Engineer: The target is an HTH crp-type domain-containing protein from Gammaproteobacteria: MIALLEDVTFSAIDTRLSKVLLAEESGIITLTHQELATKLGSAREVISRHLKRFEAYGWVSLNRGTVTLLDTEALGKIADKH

The starting nanobody, numbered sequentially along its chain: EVQLVESGGGLVRAGGSLRLSCAASLRSPSLRIHSMGWFRQDPGKEREFVAAIAWSSGRTSYPDSVKGRFTISKDNARNAVYLQMNNLKPEDTAVYYCAVLTRRSGSSRYRLYWGQGTQVTVSS

Predicted complex (target, then binder):
């Protein structure tokens, strides 16, 4: 089953993205998906996919031009994993 | 519970100015404001970020589309934020929503609350 493997497949990108998001004091990250991709050495499409997954988990809220943190404990665990 | 009351919208000509206000009422002593901000939305479009201010440090952020024209400020005693909007353009026409990101003491989870919105219309 692919779902179990997806649970295990949190990658280095997830860890680095989580760290970048958690660094913003306000909890409202104003970097675009392209700016985040540039900062992380990745492609915009990859960052967008990871952020949409975080939104589906309820960890962030996405609006045009922002990522708003909702669950810093969950993101912190990803940032510290592994 | 949290309630937000926005005010200050209206109709202005391009090049004009408006000042929006938003006050937050926190009904529990354990709730704290983490940050506040402004978003805007036209009918049928995505809500878009306009300005934010971190409650502790006062650090502000803006997208390029409003940077240099809009200024967010806060009043800690009133649990309020303000948006000074200068050199308004027709593209700034939208409903403007106040937002507050709260958390309880000791919690790692934030709650995002929205105001009812105030209309800003910029005529050419």
């Amino acid at each position: 089953m692919i779902a179990l493997l997806e649970d295990v497949t949190f990658s280095a990108i997830d860890t680095r993205l989580s760290k970048v998001l958690l660094a913003e004091e306000s909890g409202i990250i104003t970097l675009t998906h392209q700016e985040l991709a540039t900062k992380l050495g990745s492609a915009r499409e990859v960052i967008s996919r990871h952020l949409k997954r975080f939104e589906a988990y309820g960890w962030v809220s996405l609006n045009r031009g922002t990522v708003t943190l909702l669950d810093t404990e969950a993101l912190g665990k990803i940032a510290d994993k592994h | 519970e949290v309630q937000l009351v926005e005010s200050g919208g209206g109709l202005v000509r391009a090049g004009g100015s408006l000042r929006l206000s938003c006050a937050a009422s926190l009904r529990s002593p354990s709730l704290r404001i983490h940050s506040m901000g402004w978003f805007r939305q036209d009918p049928g479009k995505e809500r878009e970020f306009v300005a934010a201010i971190a409650w502790s440090s006062g650090r502000t952020s803006y997208p390029d589309s409003v940077k240099g024209r809009f200024t967010i400020s806060k009043d800690n005693a009133r649990n309020a934020v303000y948006l000074q909007m200068n050199n308004l353009k027709p593209e700034d026409t939208a409903v403007y929503y106040c937002a507050v990101l709260t958390r309880r003491s000791g919690s790692s989870r934030y709650r995002l609350y929205w105001g009812q919105g105030t209309q800003v219309t910029v005529s050419s």

Analyst: Every structure and binding outcome here is a computed prediction, not a measurement.

Engineer: The first mutant combines S30D in the binder's CDR1 with S108G in CDR3. S30 has no steady contact, while S108 hydrogen-bonds through its backbone to target T72 and rests against E73. What is the expected effect?

Analyst: It is expected to enhance binding, and becomes the reference for comparison. D30 makes no steady contact either. G108 keeps the T72 bonds and adds a backbone hydrogen bond to E73. Glycine may let the loop settle closer, though neither mutation is isolated.

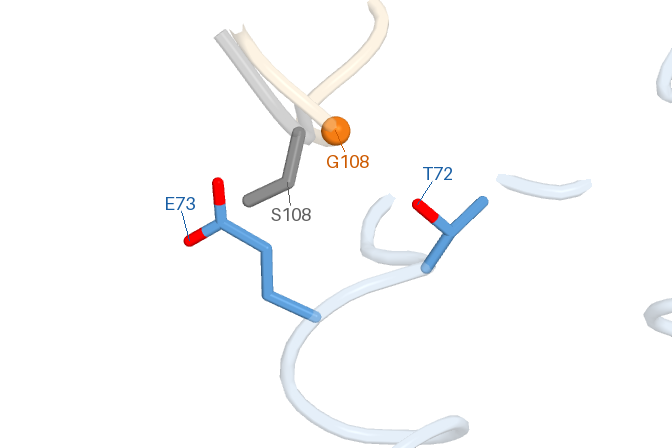
S108G beside target T72 and E73, with the old side chain gray, the new one orange and target residues blue. These views use one predicted model apiece and draw its polar contacts as dashes; some don't hold up in repeat predictions, and the text doesn't count them.

Engineer: S57 in CDR2 hydrogen-bonds to target E25, and L101 in CDR3 lies against target G27 and T68. What would S57E with L101F do?

Analyst: Probably weaken binding greatly, as no reliable pose is predicted. Glutamate could repel E25, or phenylalanine could crowd its site. The reference stays.

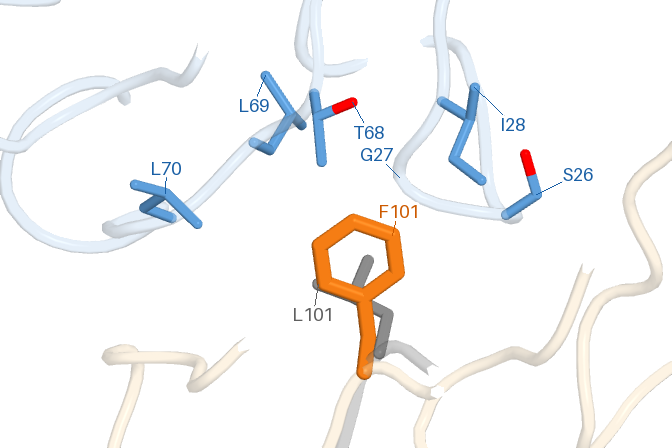
L101F near target G27, I28 and T68.

Engineer: Y110 in CDR3 touches target L69, L70 and T72, with a backbone hydrogen bond to L70. How would you classify predicted binding with Y110F?

Analyst: Essentially unchanged, so it isn't kept. Phenylalanine preserves those contacts, suggesting the hydroxyl is dispensable.

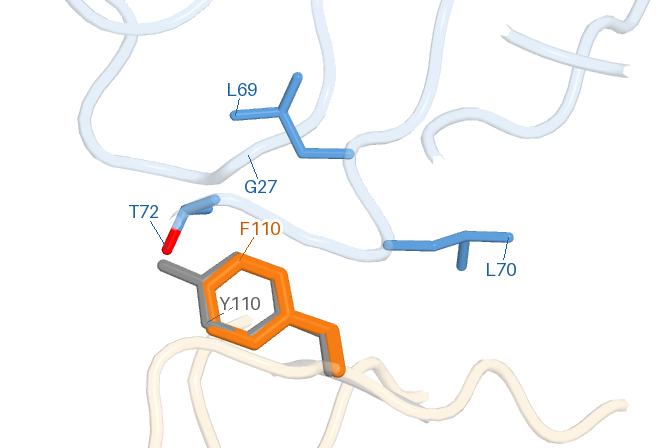
Y110F near target L69, L70 and T72.

Engineer: In CDR3, R109 forms salt bridges with target D71 and E73, while L112 grazes target S61, T68 and L70. What do you expect from R109Q with L112Y?

Analyst: It is expected to diminish binding sharply and is dropped. No dependable pose emerges. Lost charge pairing or tyrosine's bulk could be responsible.

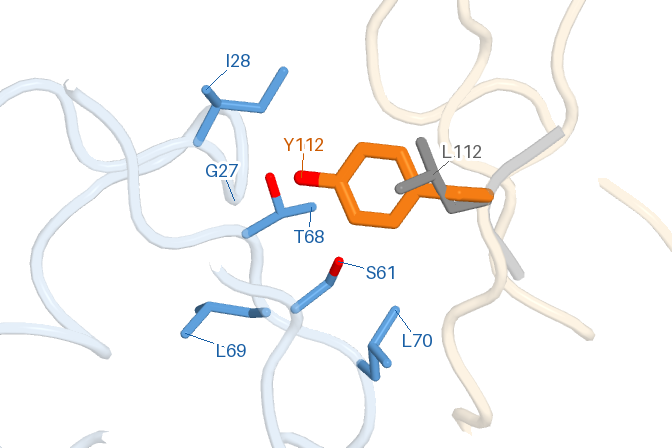
L112Y laid onto the earlier design's pose, near target S61, T68 and L70.

Engineer: H34 in CDR1 hydrogen-bonds to the backbone of target E25 and touches S26. What would H34K do?

Analyst: Probably strengthen binding, the model says, making this the reference. Lysine keeps both contacts, and its charge may suit the target's acidic E24 and E25. Elsewhere, binder F39, F49 and S61 gain contacts with target T66, G65 and T30, respectively. Binder F49 leaves I28, and R59 gives up its E25 salt bridge, pairing with E24.

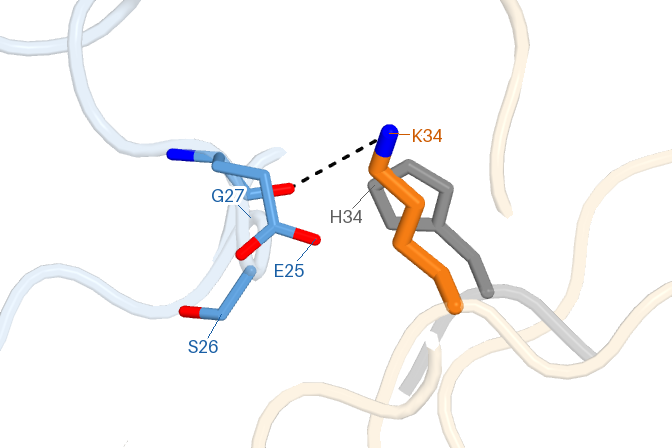
H34K beside target E25, S26 and G27.

Engineer: Take K34H, R59S and Y110L. These change the lysine at target E25 and S26, the CDR2 arginine paired with E24, and the ring against L69, L70 and T72. Is predicted binding increased, decreased or unchanged?

Analyst: Greatly decreased, so we keep the reference. L110 retains the contacts, but H34 loses S26 and S59 merely brushes E25. Binder E48 and F49 also lose their contacts with target R64. Removing two positive charges from beside an acidic loop is a plausible cause.

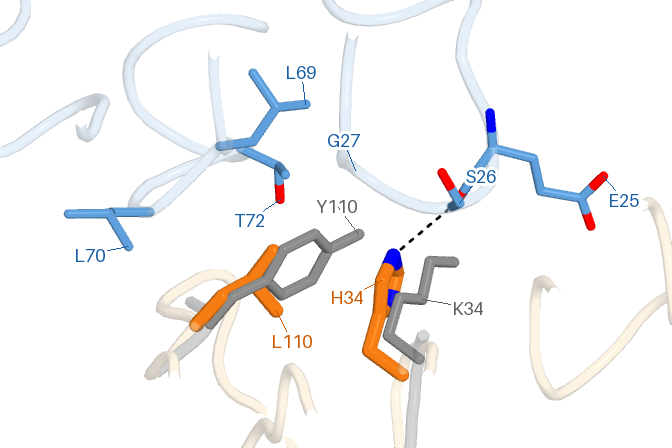
Y110L and K34H with target E25, S26, L69, L70 and T72.

Engineer: Binder S61 in CDR2 touches target T30, and L112 touches target T68. What is expected of S61L with L112I?

Analyst: No real effect on predicted binding, and neither is kept. L61 adds target I28 and I112 adds L70, but the binder's framework loses contacts with T66 and G65, perhaps cancelling the gain.

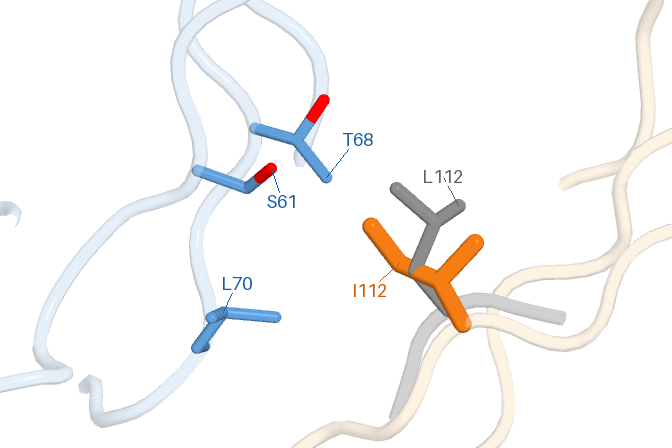
L112I near target S61, T68 and L70.

Engineer: What would A52G, S61N and Y110F do together? A52 in CDR2 skims target I28, binder S61 meets T30, and Y110 sits against L69, L70 and T72.

Analyst: Probably weaken binding in the model, so they are set aside. N61 and F110 keep their contacts, but G52 has no steady partner, and framework contacts with target T66 and G65 disappear. Glycine may leave a gap beside I28, though asparagine could also contribute.

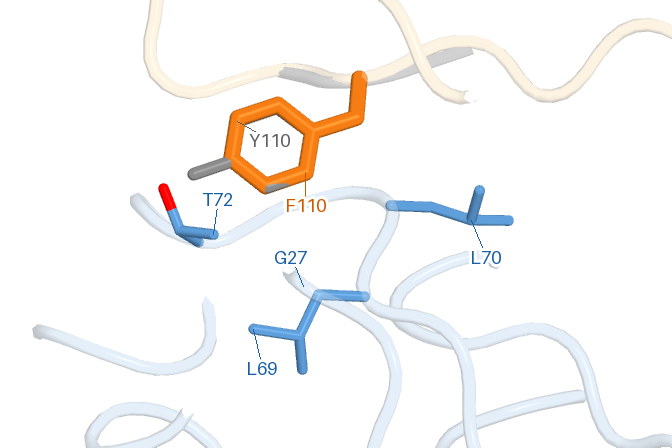
Y110F alongside target L69, L70 and T72.

Engineer: Classify R59L with Y110F, replacing the arginine paired with target E24 and the tyrosine at L69, L70 and T72.

Analyst: Predicted binding is greatly decreased, and the reference holds. F110 keeps its contacts, L59 finds no steady partner, and binder F39 leaves target T66. Since Y110F alone was neutral earlier, the lost salt bridge is the likely cause.

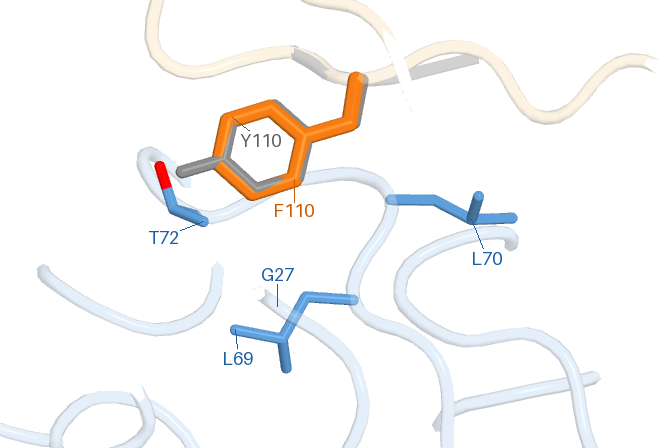
Y110F with target G27, L69, L70 and T72.

Engineer: S35 in CDR1 touches target S26 and hydrogen-bonds to its backbone. S107 in CDR3 grazes target E73, and R109 pairs with D71 and E73. What do you expect of S35G, S107P and R109Y?

Analyst: They are expected to diminish binding severely and are discarded. G35 hardly reaches S26, P107 has no steady contact, and Y109 touches D71 without salt bridges. Binder G108 loses its E73 bond too. Several polar contacts vanish together, so the blame can't be assigned.

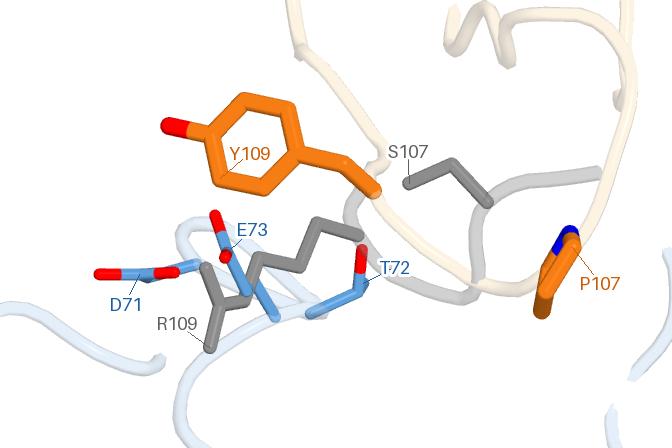
R109Y and S107P near target D71, T72 and E73, with the old binder laid onto the new pose.

Engineer: G108 bonds through its backbone to target T72 and E73, and Y110 contacts L69, L70 and T72. What would G108S with Y110V do?

Analyst: Probably weaken binding a great deal, by the prediction, so neither carries forward. S108 loses the E73 bond and its backbone pairing with T72, while V110 holds only L70. Short, branched valine may be unable to cover the ring's site, though the serine could share responsibility.

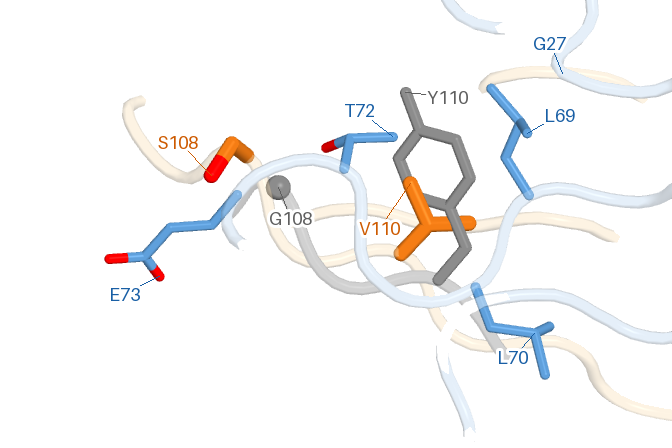
G108S and Y110V near target L69, L70, T72 and E73.

Engineer: L101 lies against target G27 and T68. How do you classify L101I?

Analyst: Predicted binding is sharply decreased, and leucine stays. Isoleucine keeps T68 but trades G27 for I28. Binder K34, F39 and L112 lose contacts with target S26, T66 and T68, respectively. The two side chains are isomers, so shape probably matters: branching near the backbone may disturb the surrounding fit.

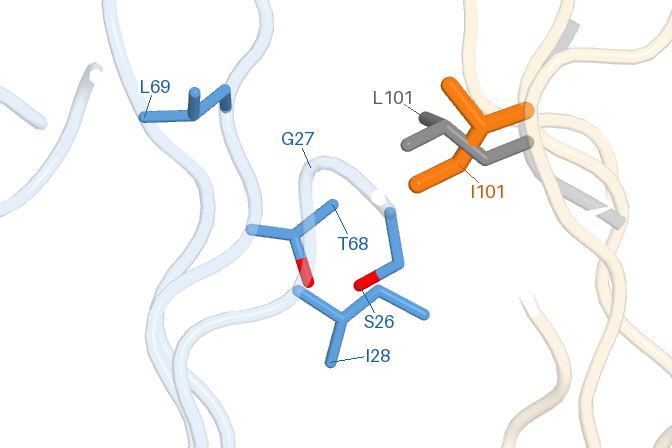
L101I among target G27, I28 and T68.

Engineer: A54 in CDR2 touches target S26, and G108 bonds to T72 and E73. What is the expected effect of A54T with G108D?

Analyst: It is expected to diminish binding and isn't adopted. T54 still meets S26, but binder K34 and S35 lose their packing there, and S57 loses its bond to target E25. D108 keeps the T72 bonds but brings a negative charge beside E73. Repulsion and crowding are both plausible.

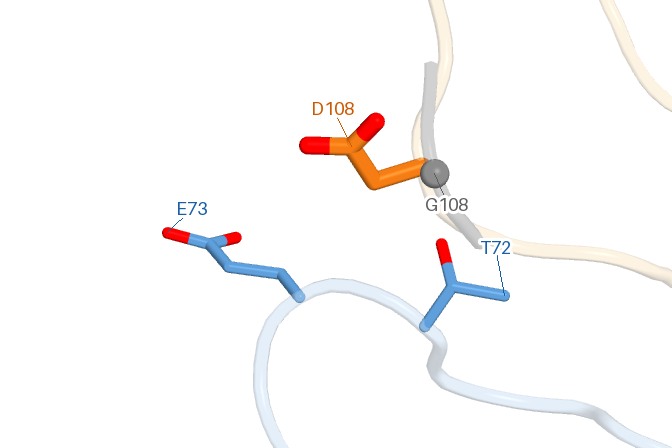
G108D beside target T72 and E73.

Engineer: What would R109A alone do, given the arginine's salt bridges to target D71 and E73?

Analyst: Probably weaken binding in the model, so arginine remains. Alanine only brushes target L70. With no other mutation present, this suggests the charge pairing contributes.

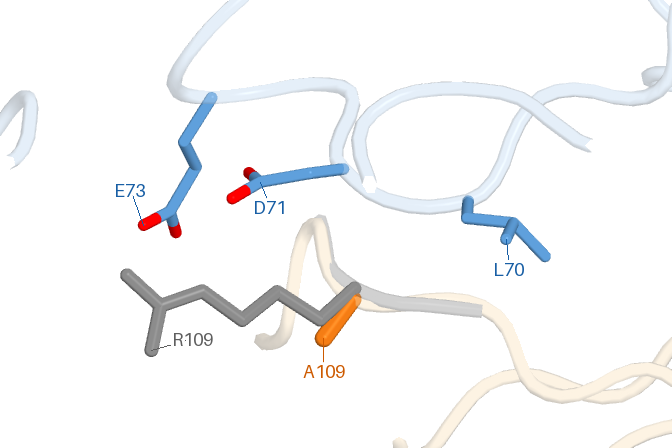
R109A near target L70, D71 and E73.

Engineer: Classify S35A, A52I and Y110F together. S35 bonds to target S26, A52 skims I28, and Y110 meets L69, L70 and T72.

Analyst: Predicted binding is increased, and this becomes the reference. A35 trades S26 for I28, I52 reaches I28 and T30, and F110 keeps all but its packing against L70. Binder L101 also meets I28, binder S61 hydrogen-bonds to T30, and framework W114 touches target N63. A hydrophobic cluster around I28 may explain the gain.

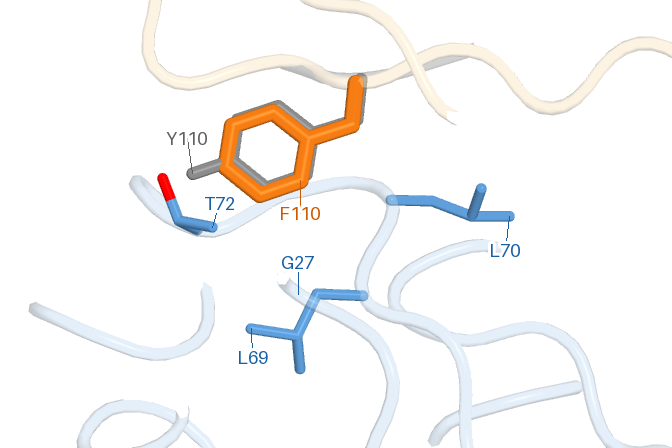
Y110F next to target L69, L70 and T72.

Engineer: F110 now rests against target L69 and T72, with its backbone bond to L70. What do you expect from F110Y?

Analyst: It is expected to have essentially no effect, so F110 stays. Tyrosine restores packing against L70, but either ring seems to serve. That points to S35A, A52I or both for the preceding gain.

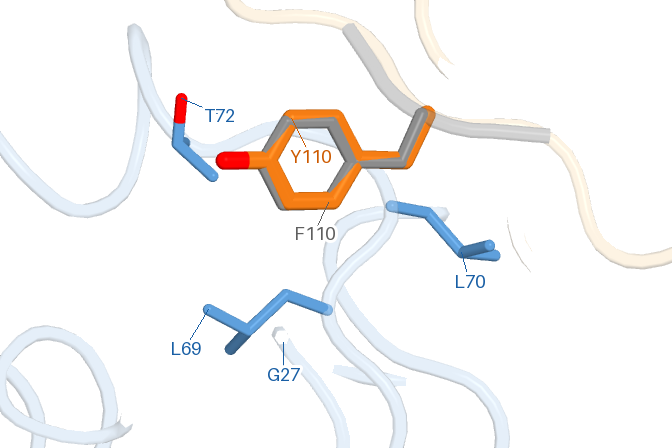
F110Y with target L69, L70 and T72.

Engineer: L101 touches target G27, I28 and T68, G108 bonds to T72, and R109 pairs with D71. What would L101A, G108F and R109T do?

Analyst: Probably weaken binding drastically, according to the prediction, so the reference stands. A101 keeps only I28, and T109 just grazes L70. F108 retains the T72 bonds and touches E73, while binder K34 loses its bond to target E25. Lost packing and charge pairing likely both contribute.

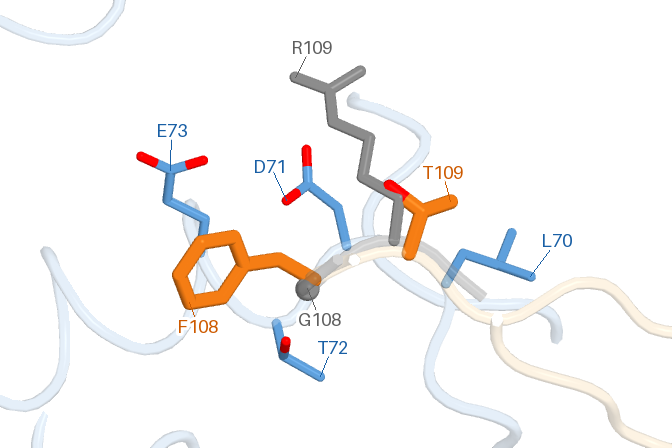
G108F and R109T near target L70, D71, T72 and E73.

Engineer: L31 in CDR1 has no steady target contact. How do you classify L31F?

Analyst: Predicted binding is about unchanged, and it isn't kept. Phenylalanine finds no steady partner either, so this position seems to lie outside the interface.

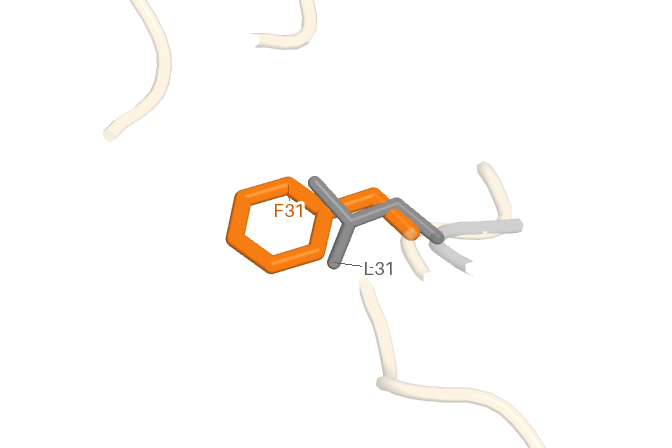
L31F, with no target residue close enough to be drawn.

Engineer: Which design is best overall?

Analyst: The one carrying S30D, H34K, S35A, A52I, S108G and Y110F, which is predicted to bind far better than the start, with a confidently modelled interface: EVQLVESGGGLVRAGGSLRLSCAASLRSPDLRIKAMGWFRQDPGKEREFVAIIAWSSGRTSYPDSVKGRFTISKDNARNAVYLQMNNLKPEDTAVYYCAVLTRRSGSGRFRLYWGQGTQVTVSS

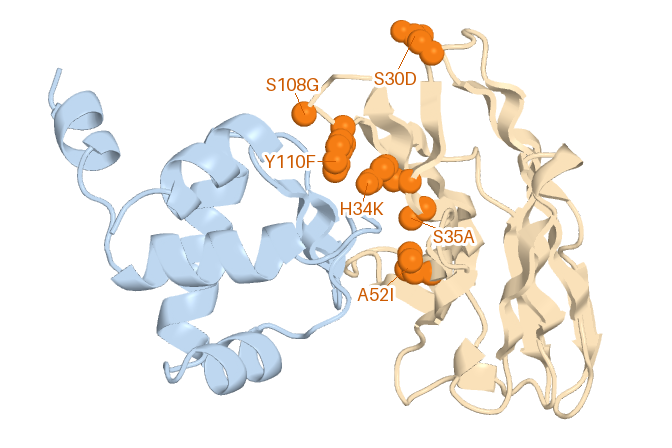
The final complex, with the target pale blue, the binder pale orange and side chains that differ from the start as orange spheres.

Engineer: What does this target want from a binder?

Analyst: The predictions favor positive charge facing its two acidic patches: binder K34 and R59 by target E25 and E24, and R109 by D71. Around target I28 they favor fitted hydrophobic side chains, specifically leucine at binder 101, with A35 and I52 supported as a pair. In CDR3 they favor either phenylalanine or tyrosine at 110 against target L69 and T72, and probably glycine at 108, both making backbone hydrogen bonds. The unmutated framework residues R47, E48 and F49 hold target R64.

The predictions argue against removing either arginine at 59 or 109, or reshaping L101. Less certainly, since those mutations came with others, they discourage acids facing target E25 or E73 and replacing the ring at 110 with an aliphatic side chain.